# Editing an antibody Fv against an Alicyclobacillus PqqD family protein

The target, a PqqD family protein from Alicyclobacillus: MNLTQYYRWNENVEAIEMEGQWVILHAEHNTVTKLNETGGFIWSLLQKGQDVNLIVDTVTEKFGVNRLQAQTDVEAFLSQLEQVDVIVSDD

The starting Fv, numbered sequentially along each chain: VH: EVQLVESGGGLVQPGGSLRLSCAASGFTFSSYDIHWVRQAPGKGLEWVASIDPEFGSTSYADSVKGRFTISADTSKNTAYLQMNSLRAEDTAVYYCARDPGESGGFIVYLNLAYWGQGTLVTVSS VL: DIQMTQSPSSLSASVGDRVTITCRASQSISSVLAWYQQKPGSAPSLLIYSASKLQSGVPSRFSGSRSGTDFTLTISSLQPEDFATYYCQQVGIGLRWTFGQGTKVEIK

This is the structural model for those sequences.
């Protein structure tokens, strides 16, 4: 994955935050995606226009985890979100 | 191997209390939501409560809200269902269950791939 | 409250028959749907998730489909081991889980 890539929320999703967790409804597909606390944190960072590298740095600092593992997990997560069409690459 | 083992069921009088345990093994306990689903004799499945052990977020069915409390102890890899003010209609086999989610993932799946064997709670005078 | 109306409540069929079970959601807000099989004396087991995707190890004779708020489980050619009760399940935005009432499938 290109670490300088930007992603943004798909315009066709509606998201509701409840107690630090996000429930994302895709209006065209009528699908629901639930994120855990860490997933919700990353989801909120996408709204701030961070590239993948900055997202990985922010996650690593916040959770005190190994950066290589954080990079692997963040990349897999963003790929999964793109596959279900709740985020799009921003070029 | 993912395993969930319920315990703590038994016979209790109406108005009484009981605590169920769900002992988990074979996965990182704090990374997955844990759910209680019950089934009255000869009846269908009814969701009871859910917990995120890492964040502590909970949700409850209306039929049990205010009477039941779900909790988790990550140091013991165990979820609990504290049942108070029990009624005859709470008589059921209680299952704990977990989603199919992957270790280290951030998506929480909304279906139940792993189930315990169940523990019977009988509320009778 | 989102309600799941499952039909039929029971059916009898012969080995080899095509069997169709339907769940209707009372609202079109959520589309996360799973199907479970439960044999007597056992915990439920997951068959279908995300309305149409087969869980690992589930025979290909099982399939799920969706049309609007109607969700369908189909067994293309009923086998003796398919005698069981089947439940649909969804989760609404409020994170409330709802099961259908169940369909008991009996083999003639």
């Amino acid at each position: 994955m290109n670490l300088t890539q930007y992603y943004r929320w798909n315009e066709n999703v509606e998201a509701i935050e409840m107690e630090g967790q996000w429930v994302i409804l895709h209006a065209e597909h009528n699908t629901v995606t639930k994120l855990n606390e860490t997933g919700g944190f990353i989801w909120s960072l996408l709204q701030k226009g961070q590239d993948v590298n900055l997202i990985v740095d922010t996650v690593t600092e916040k959770f005190g985890v190994n950066r290589l593992q954080a990079q692997t997990d963040v990349e897999a997560f963003l790929s999964q979100l793109e596959q279900v069409d709740v985020i799009v690459s921003d070029d | 191997e993912v395993q969930l083992v319920e315990s703590g069921g038994g016979l209790v009088q109406p108005g009484g209390s009981l605590r169920l345990s769900c002992a988990a093994s074979g996965f990182t306990f704090s990374s997955y939501d844990i759910h209680w689903v019950r089934q009255a004799p000869g009846k269908g499945l009814e969701w009871v409560a859910s917990i995120d052990p890492e964040f502590g977020s909970t949700s409850y069915a209306d039929s049990v809200k205010g009477r039941f409390t779900i909790s988790a102890d990550t140091s013991k890899n165990t979820a609990y269902l504290q049942m108070n003010s029990l009624r005859a209609e709470d008589t059921a086999v209680y299952y704990c269950a977990r989603d199919p989610g992957e270790s280290g993932g951030f998506i929480v799946y909304l279906n139940l791939a792993y189930w315990g064997q169940g523990t019977l709670v009988t509320v009778s005078s | 409250d989102i309600q799941m109306t499952q039909s039929p409540s029971s059916l009898s069929a012969s080995v080899g028959d095509r069997v169709t079970i339907t769940c209707r959601a009372s609202q079109s807000i959520s589309s996360v749907l799973a199907w479970y099989q439960q044999k007597p004396g056992s915990a439920p087991s997951l068959l279908i998730y995300s309305a149409s995707k087969l869980q690992s190890g589930v025979p290909s004779r099982f399939s799920g489909s969706r049309s609007g708020t109607d969700f369908t489980l189909t067994i293309s050619s009923l086998q003796p081991e398919d005698f069981a009760t089947y439940y649909c399940q969804q989760v609404g935005i409020g994170l409330r889980w709802t099961f259908g009432q169940g369909t008991k499938v009996e083999i003639k």

All structures and binding outcomes here come from computation, not measurement.

## Round 1: heavy Asp52Ser and Ser57Thr, light Ser31Asn and Gly92Asn

Together these edits are predicted to strengthen binding, and the variant becomes the parent sequence. In CDR-H2, heavy Ser52 hydrogen-bonds to target Gln21, which the aspartate only grazed. Heavy Thr57 keeps the serine's bond to Gln21 and adds packing there and on target Glu19, while nearby heavy Glu54 and Phe55 also gain contacts.

In CDR-L1, light Ser31 rested on target Asn30; the asparagine packs on target Thr31 and bonds to the backbone of target Val32. Light position 92 makes no lasting contact either way. Better-placed polar groups probably help, though no single edit can be credited.

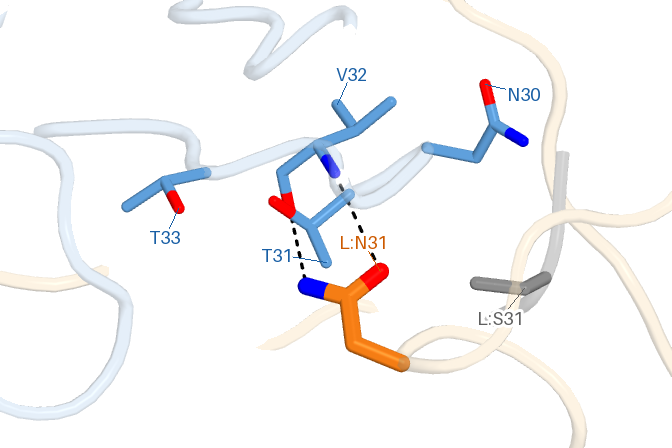
Light Ser31Asn beside target Asn30, Thr31, Val32 and Thr33, with the old side chain gray, the new one orange and the target blue. Only one of the repeated predictions is pictured each time, with dashes for its possible hydrogen bonds; the discussion ignores those that don't recur across predictions.

## Round 2: heavy Tyr109Lys, light Ser28Ile and Leu95Tyr

Predicted affinity decreases sharply, so the parent sequence stays. Heavy Tyr109, in CDR-H3, hydrogen-bonded to target Gln80, whereas lysine finds no steady partner. In CDR-L3, light Leu95 lay against target Met18, Val23 and Lys34; tyrosine keeps only Lys34, perhaps fitting that largely nonpolar patch poorly. Light Ile28 sits closer against target Asn30 than serine did, but heavy Glu54 and Phe55 lose their recent gains.

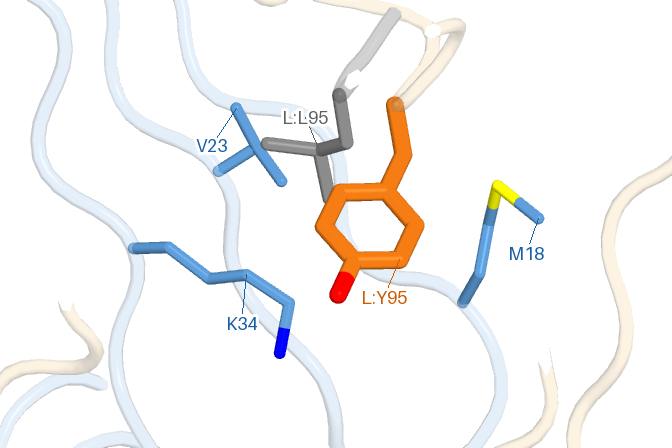
Light Leu95Tyr with target Met18, Val23 and Lys34.

## Round 3: heavy Phe55Leu and Phe106Val, light Ser30Met

The predicted effect is strongly negative. The variant has no reliable placement on the target, so we can only consider what was replaced. Heavy Phe106, in CDR-H3, fills a pocket among the target's helices, lined by Thr38, Gly39, Ile42, Asp73, Val74 and Phe77, which valine is probably too short to span. Heavy Phe55 covered target Gly20, Gln21, Asn36 and Glu37, and light Ser30 paired its backbone with that of target Asn30.

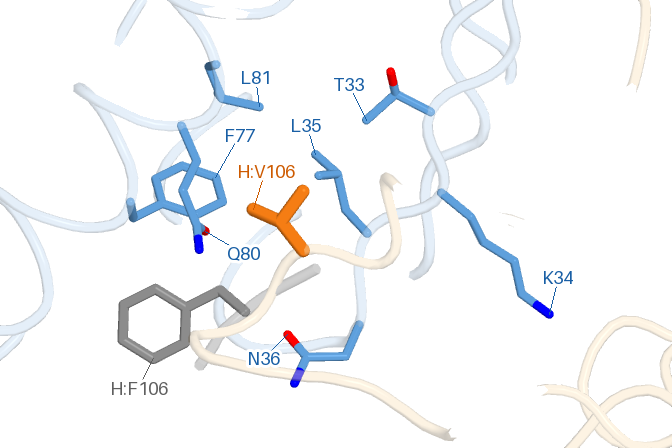
Heavy Phe106Val near target Lys34, Leu35, Asn36 and Phe77.

## Round 4: heavy Asp33Gly, Thr57Glu and Ile107Pro

Predicted binding is greatly reduced, and again no dependable complex emerges. Glycine cannot make the salt bridge from heavy Asp33, in CDR-H1, to target Lys34. Glutamate replaces a threonine that bonded to target Gln21 and touched the acidic Glu19. Heavy Ile107 packed against target Thr33, Phe77 and Gln80, and proline may distort that stretch of CDR-H3. Any of these could be responsible.

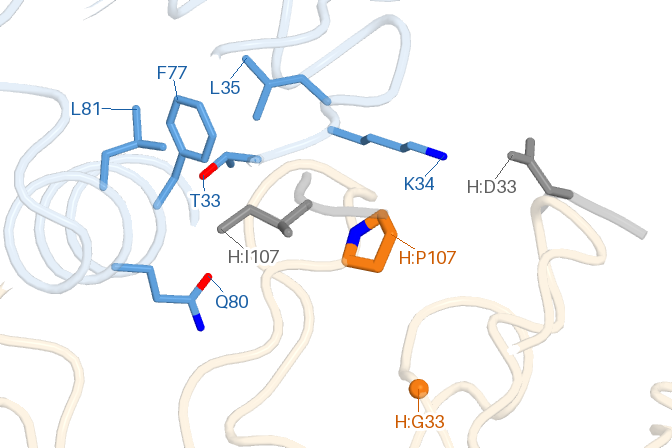
Heavy Ile107Pro and Asp33Gly with target Thr33, Lys34, Phe77 and Gln80.

## Round 5: heavy Phe55Lys, Phe106Val and Val108Asp, light Asn31Ile

This set is predicted to weaken binding severely, leaving the binding mode uncertain. Both heavy-chain rings are gone, and isoleucine lacks the amide of light Asn31. Heavy Val108 paired backbones with target Lys34 and packed against it and Asn36. Aspartate might seem a good partner for that lysine, but it is a poorer strand former and costly to bury.

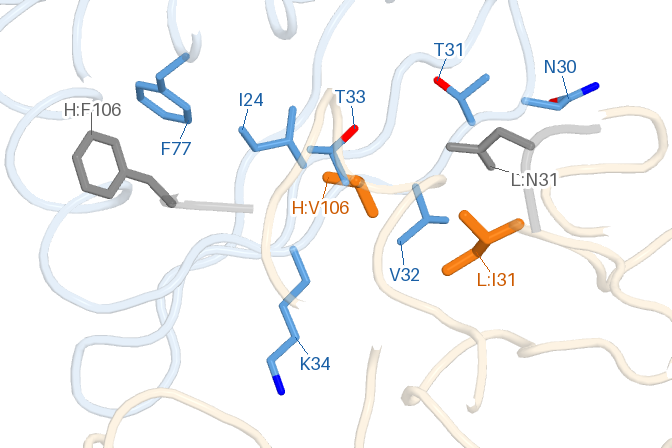
Heavy Phe106Val and light Asn31Ile near target Asn30, Val32, Lys34 and Phe77.

## Round 6: heavy Phe55Leu and Phe106Tyr, light Asn31Val and Ile93Phe

Predicted binding is essentially unchanged, and the parent sequence is kept. Heavy Tyr106 reproduces phenylalanine's pocket contacts and its backbone bond to target Asn36. Heavy Leu55 retains only target Gln21 and Glu37, and light Val31 loses the bond to target Val32. In CDR-L3, light Phe93 adds target Val23 to the Ile16 and Leu25 that isoleucine touched. Gains may offset losses, but neither heavy Phe55 nor light Asn31 appears indispensable.

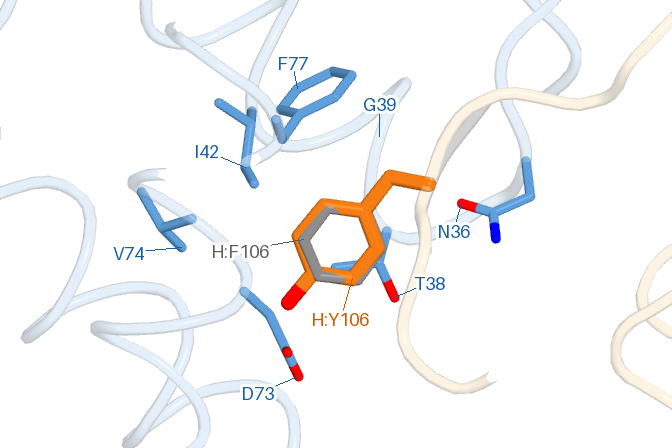
Heavy Phe106Tyr among target Asn36, Thr38, Ile42, Asp73 and Phe77.

## Round 7: heavy Ile107Arg, light Ser28Arg, Ile93Leu and Leu95Ser

Here predicted affinity is far lower, with no trustworthy structure to inspect. Arginine brings charge to where heavy Ile107 met target Phe77, and serine removes most of light Leu95's nonpolar surface. Both look more disruptive than the conservative swap at light 93 or the change at peripheral light 28, though that is only an inference.

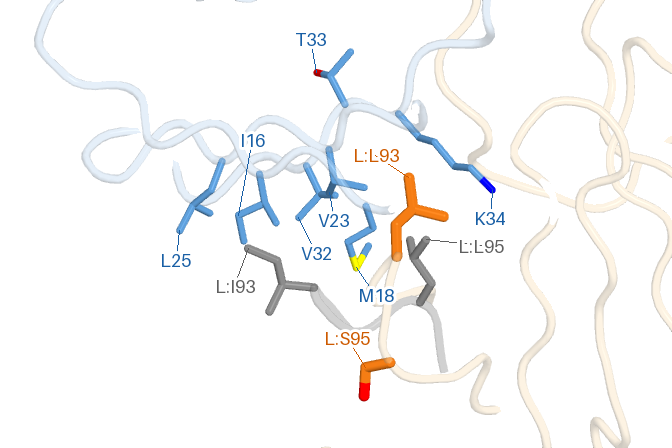
Light Ile93Leu and Leu95Ser with target Ile16, Met18, Val23, Leu25 and Lys34.

## Round 8: heavy Gly104Leu, light Ser28Pro, Asn31Arg and Ile93Val

The combination is predicted to weaken binding greatly, and its docking is unresolved. Heavy Gly104 and light Ser28 only brushed target Asp73 and Asn30, respectively, so leucine and proline may matter through loop shape. Arginine is much longer than light Asn31, and valine offers target Ile16 and Leu25 less surface than light Ile93 did.

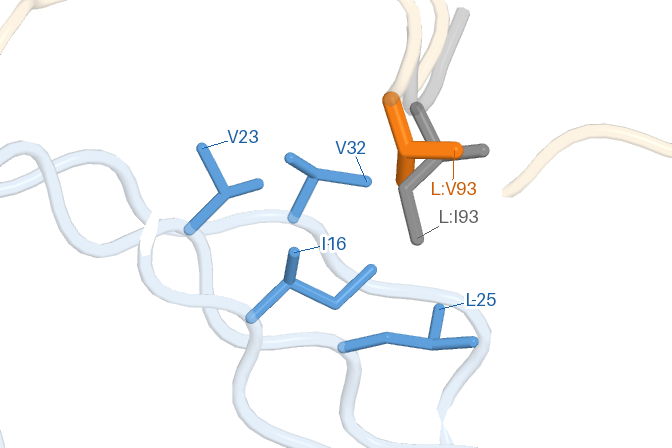
Light Ile93Val facing target Ile16, Val23, Leu25 and Val32.

## Round 9: heavy Phe55Tyr and Phe106Gly

The predicted effect of this pair is negative. Heavy Gly106 preserves the backbone bond to target Asn36 but leaves the pocket empty. Heavy Tyr55 touches only target Glu37, and heavy Thr57 loses its bond to target Gln21. Lost packing is a plausible cause, although the contacts do not explain why this variant suffers less than those carrying valine at 106.

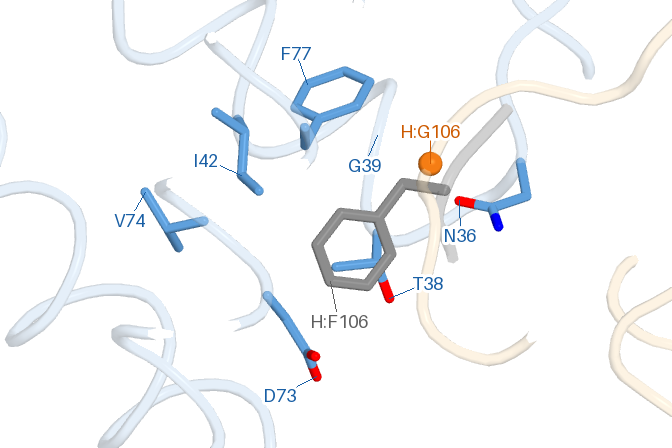
Heavy Phe106Gly with target Asn36, Thr38, Ile42, Asp73 and Phe77.

## Round 10: heavy Phe55Thr and Phe106Trp, light Val32Trp

Predicted affinity falls a long way. Heavy Trp106 keeps the pocket contacts, but heavy Thr55 merely skims target Glu19 and Gln21. Light Trp32, replacing a valine that hardly met the target, reaches target Thr31, Thr33 and Val84 and hydrogen-bonds to Thr33. The Fv shifts, gaining light-chain contacts while heavy Glu54 and Thr57 lose packing. The added bulk may be levering CDR-H2 away.

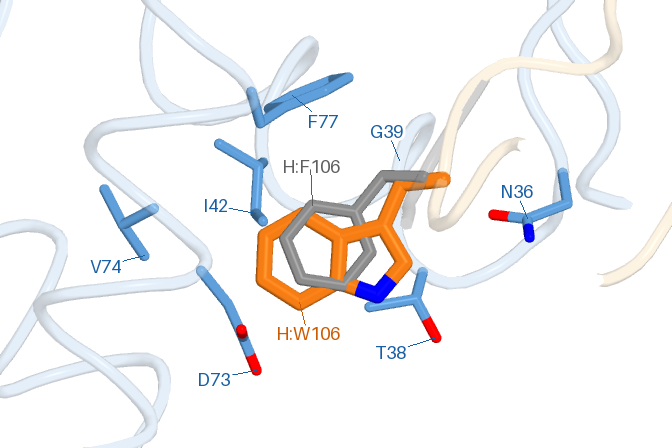
Heavy Phe106Trp among target Thr38, Gly39, Ile42, Val74 and Phe77.

## Round 11: heavy Phe55Leu and Phe106Leu

With both leucines, predicted binding is much reduced. Heavy Leu106 lies on target Thr33 and Phe77, having lost most of the pocket and the bond to target Asn36. Heavy Leu55 moves onto target Lys34. Because Leu55 was tolerated in round 6, suspicion falls on position 106, where hydrophobicity alone seems insufficient.

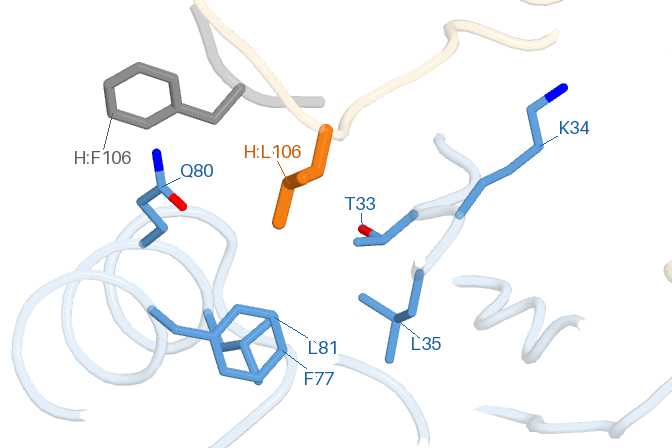
Heavy Phe106Leu near target Thr33, Lys34, Leu35 and Phe77.

## Round 12: light Asn31Trp, Val32Asp and Ile93Tyr

These edits have a large negative predicted effect, and no convincing complex forms. Tryptophan may crowd the target strand where light Asn31 bonded. Aspartate puts a charge near target Val32, and tyrosine brings a hydroxyl toward the nonpolar target Ile16 and Leu25. Their contributions cannot be separated.

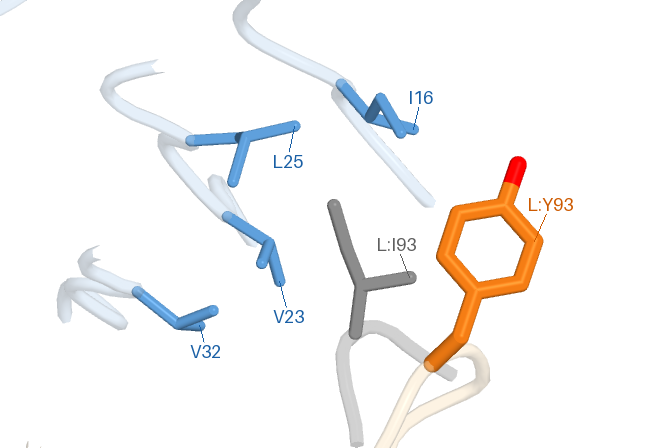
Light Ile93Tyr facing target Ile16, Val23, Leu25 and Val32.

## Round 13: heavy Phe29Ile and Asn111Tyr

Predicted affinity increases, and both edits pass into the parent sequence. Neither position, one in CDR-H1 and the other in CDR-H3, touches the target consistently before or after. The contacts therefore offer no explanation; an indirect effect on loop conformation is possible.

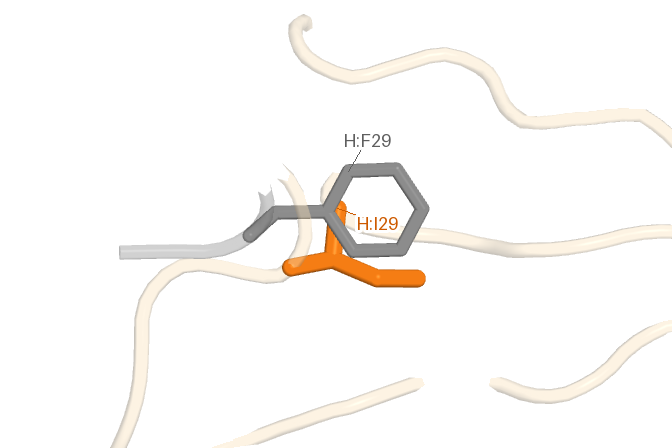
Heavy Phe29Ile, with no target residue close enough to draw.

## Round 14: heavy Phe106His, Val108Trp and Tyr109Gln

Against the new parent sequence, predicted affinity is much lower. Heavy His106 adds hydrogen bonds to target Asn36 and Asp73 but loses Ile42 and Val74, suggesting that polar bonds are a poor substitute for nonpolar packing here. Heavy Trp108 keeps valine's contacts. Heavy Gln109 drops what is by now a faint touch on target Gln80, and heavy Glu54 stops packing on target Glu37.

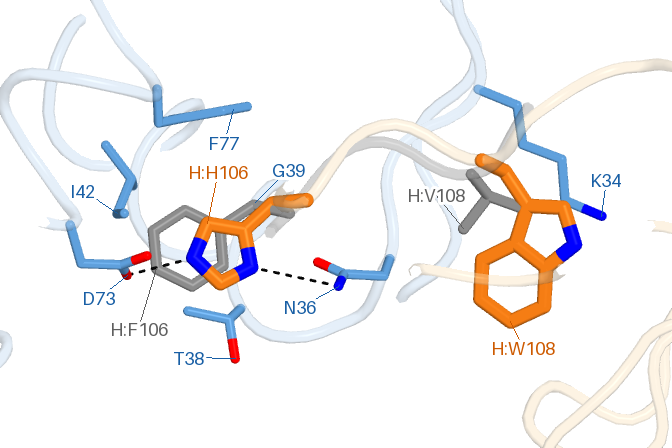
Heavy Phe106His and Val108Trp with target Lys34, Asn36, Ile42, Asp73 and Phe77.

## Round 15: heavy Gly104Leu, Phe106Ile and Tyr109Phe

These CDR-H3 edits are predicted to weaken binding substantially. Heavy Ile106 holds the backbone bond but packs only against target Asp73 and Phe77, and heavy Ile107 and Val108 each lose some packing. Heavy Phe109 grazes target Gln80 as tyrosine did. Heavy Leu104 now rests on target Asp73 and heavy Glu102 bonds to target Gln80, but these gains apparently cannot make up for a loosely seated loop.

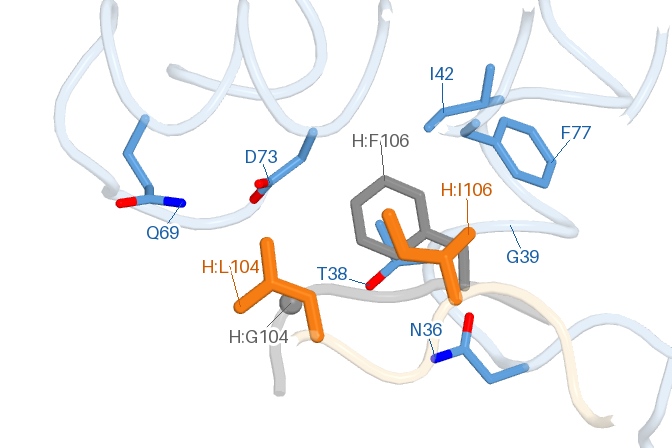
Heavy Phe106Ile and Gly104Leu with target Asn36, Ile42, Asp73 and Phe77.

## Round 16: heavy Phe55Tyr, Thr57Tyr and Gly104Arg

Predicted binding is sharply reduced. Heavy Arg104 forms a salt bridge with target Asp73, and heavy Tyr55 hydrogen-bonds to target Thr38. However, neither tyrosine engages target Gln21 as the old residues did, and heavy Glu54 leaves target Glu37, losing a backbone bond along with a like-charge contact. Disturbing CDR-H2, or replacing the flexible glycine, probably costs more than the new bonds return.

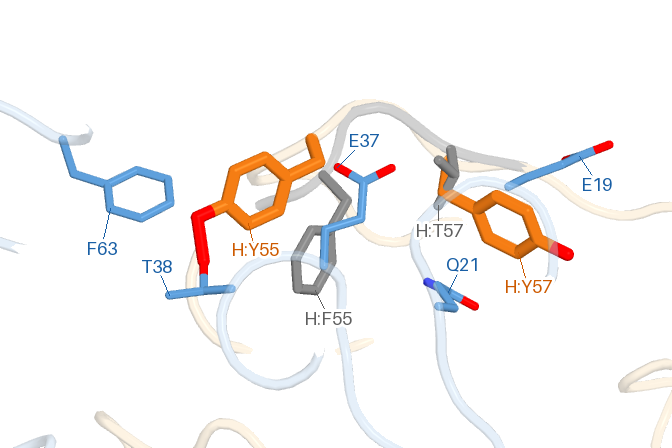
Heavy Phe55Tyr and Thr57Tyr with target Glu19, Gln21, Glu37 and Thr38.

## Round 17: heavy Tyr32His, light Ser52Asn

Predicted affinity decreases with this pair. Neither site, in CDR-H1 and CDR-L2 respectively, has a stable target contact in either form. Light Ile93 does slip off target Leu25, but the contacts do not show how the edits cause this.

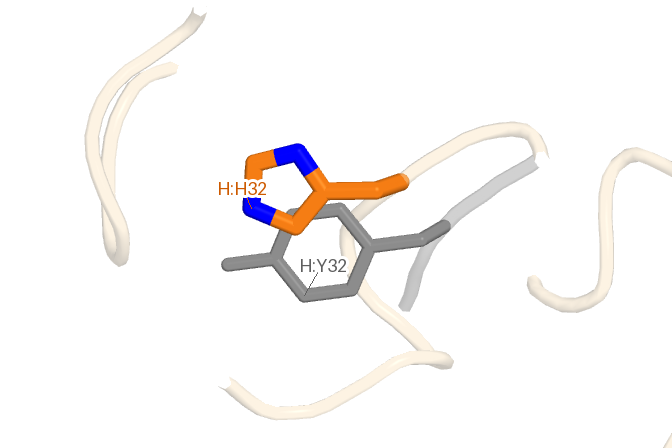
Heavy Tyr32His, with no target residue near enough to show.

## Round 18: heavy Ser103Glu, light Ile29Leu and Ile93Leu

Predicted binding is improved, and all three edits are kept. Light Leu29 packs against target Asn30 and Val32, where isoleucine only brushed Asn30. Light Asn31 trades a backbone pairing with target Asn30 for the bond to the target Val32 backbone seen in round 1. Light Leu93 leaves target Leu25 and just skims target Met18 and Val32, while heavy 103 stays out of steady contact. A closer CDR-L1 fit is the likeliest explanation.

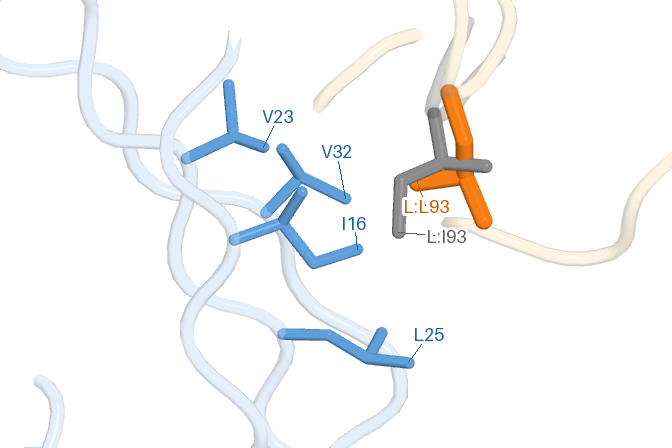
Light Ile93Leu near target Ile16, Val23, Leu25 and Val32.

## The resulting design

The best design combines rounds 1, 13 and 18, with a confidently modelled interface and far higher predicted affinity than the start: VH: EVQLVESGGGLVQPGGSLRLSCAASGFTISSYDIHWVRQAPGKGLEWVASISPEFGTTSYADSVKGRFTISADTSKNTAYLQMNSLRAEDTAVYYCARDPGEEGGFIVYLYLAYWGQGTLVTVSS VL: DIQMTQSPSSLSASVGDRVTITCRASQSLSNVLAWYQQKPGSAPSLLIYSASKLQSGVPSRFSGSRSGTDFTLTISSLQPEDFATYYCQQVNLGLRWTFGQGTKVEIK

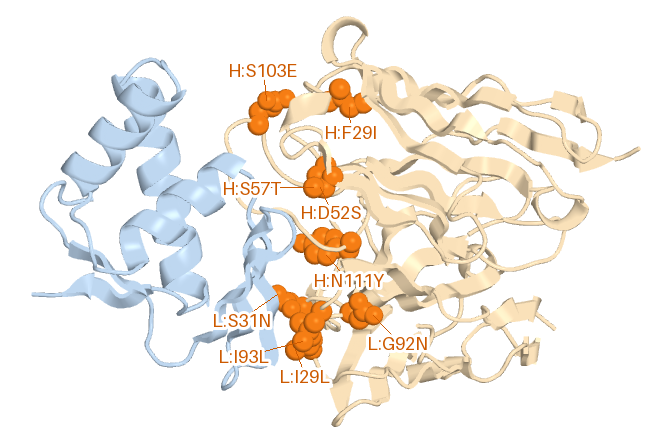
The whole final complex, with the target pale blue, the binder pale orange and side chains that differ from the start as orange spheres.

## What this target wants from a binder

The predictions favor a CDR-H3 that pairs its backbone with target Lys34 and Asn36, through heavy Val108, Phe106 and Gly105, and places a six-membered aromatic ring in the helical pocket. At heavy 106, only tyrosine replaced phenylalanine in a variant without predicted loss. Nonpolar heavy Ile107 covers target Phe77, while target Lys34 is met by acidic heavy Asp33 and by nonpolar heavy Val108, heavy Leu110 and light Leu95.

Around that core, they favor small hydroxyl side chains at heavy 52 and 57 for target Gln21, with heavy Phe55 lying across Gly20, Gln21, Asn36 and Glu37 of the target. Light Leu29, Ser30 and Asn31 fit the target strand from Asn30 to Val32. Light 93 appears more forgiving, accommodating isoleucine, leucine or phenylalanine.

The predictions disfavor aliphatic residues or glycine at heavy 106, charge or proline at heavy 107, charge at heavy 108, and bulk at heavy 57, heavy 104 or light 31 and 32. Since every edit came with others, these are tendencies. Most consistently, new hydrogen bonds and salt bridges did not rescue predicted binding when the pocket packing or the hold on target Gln21 was lost.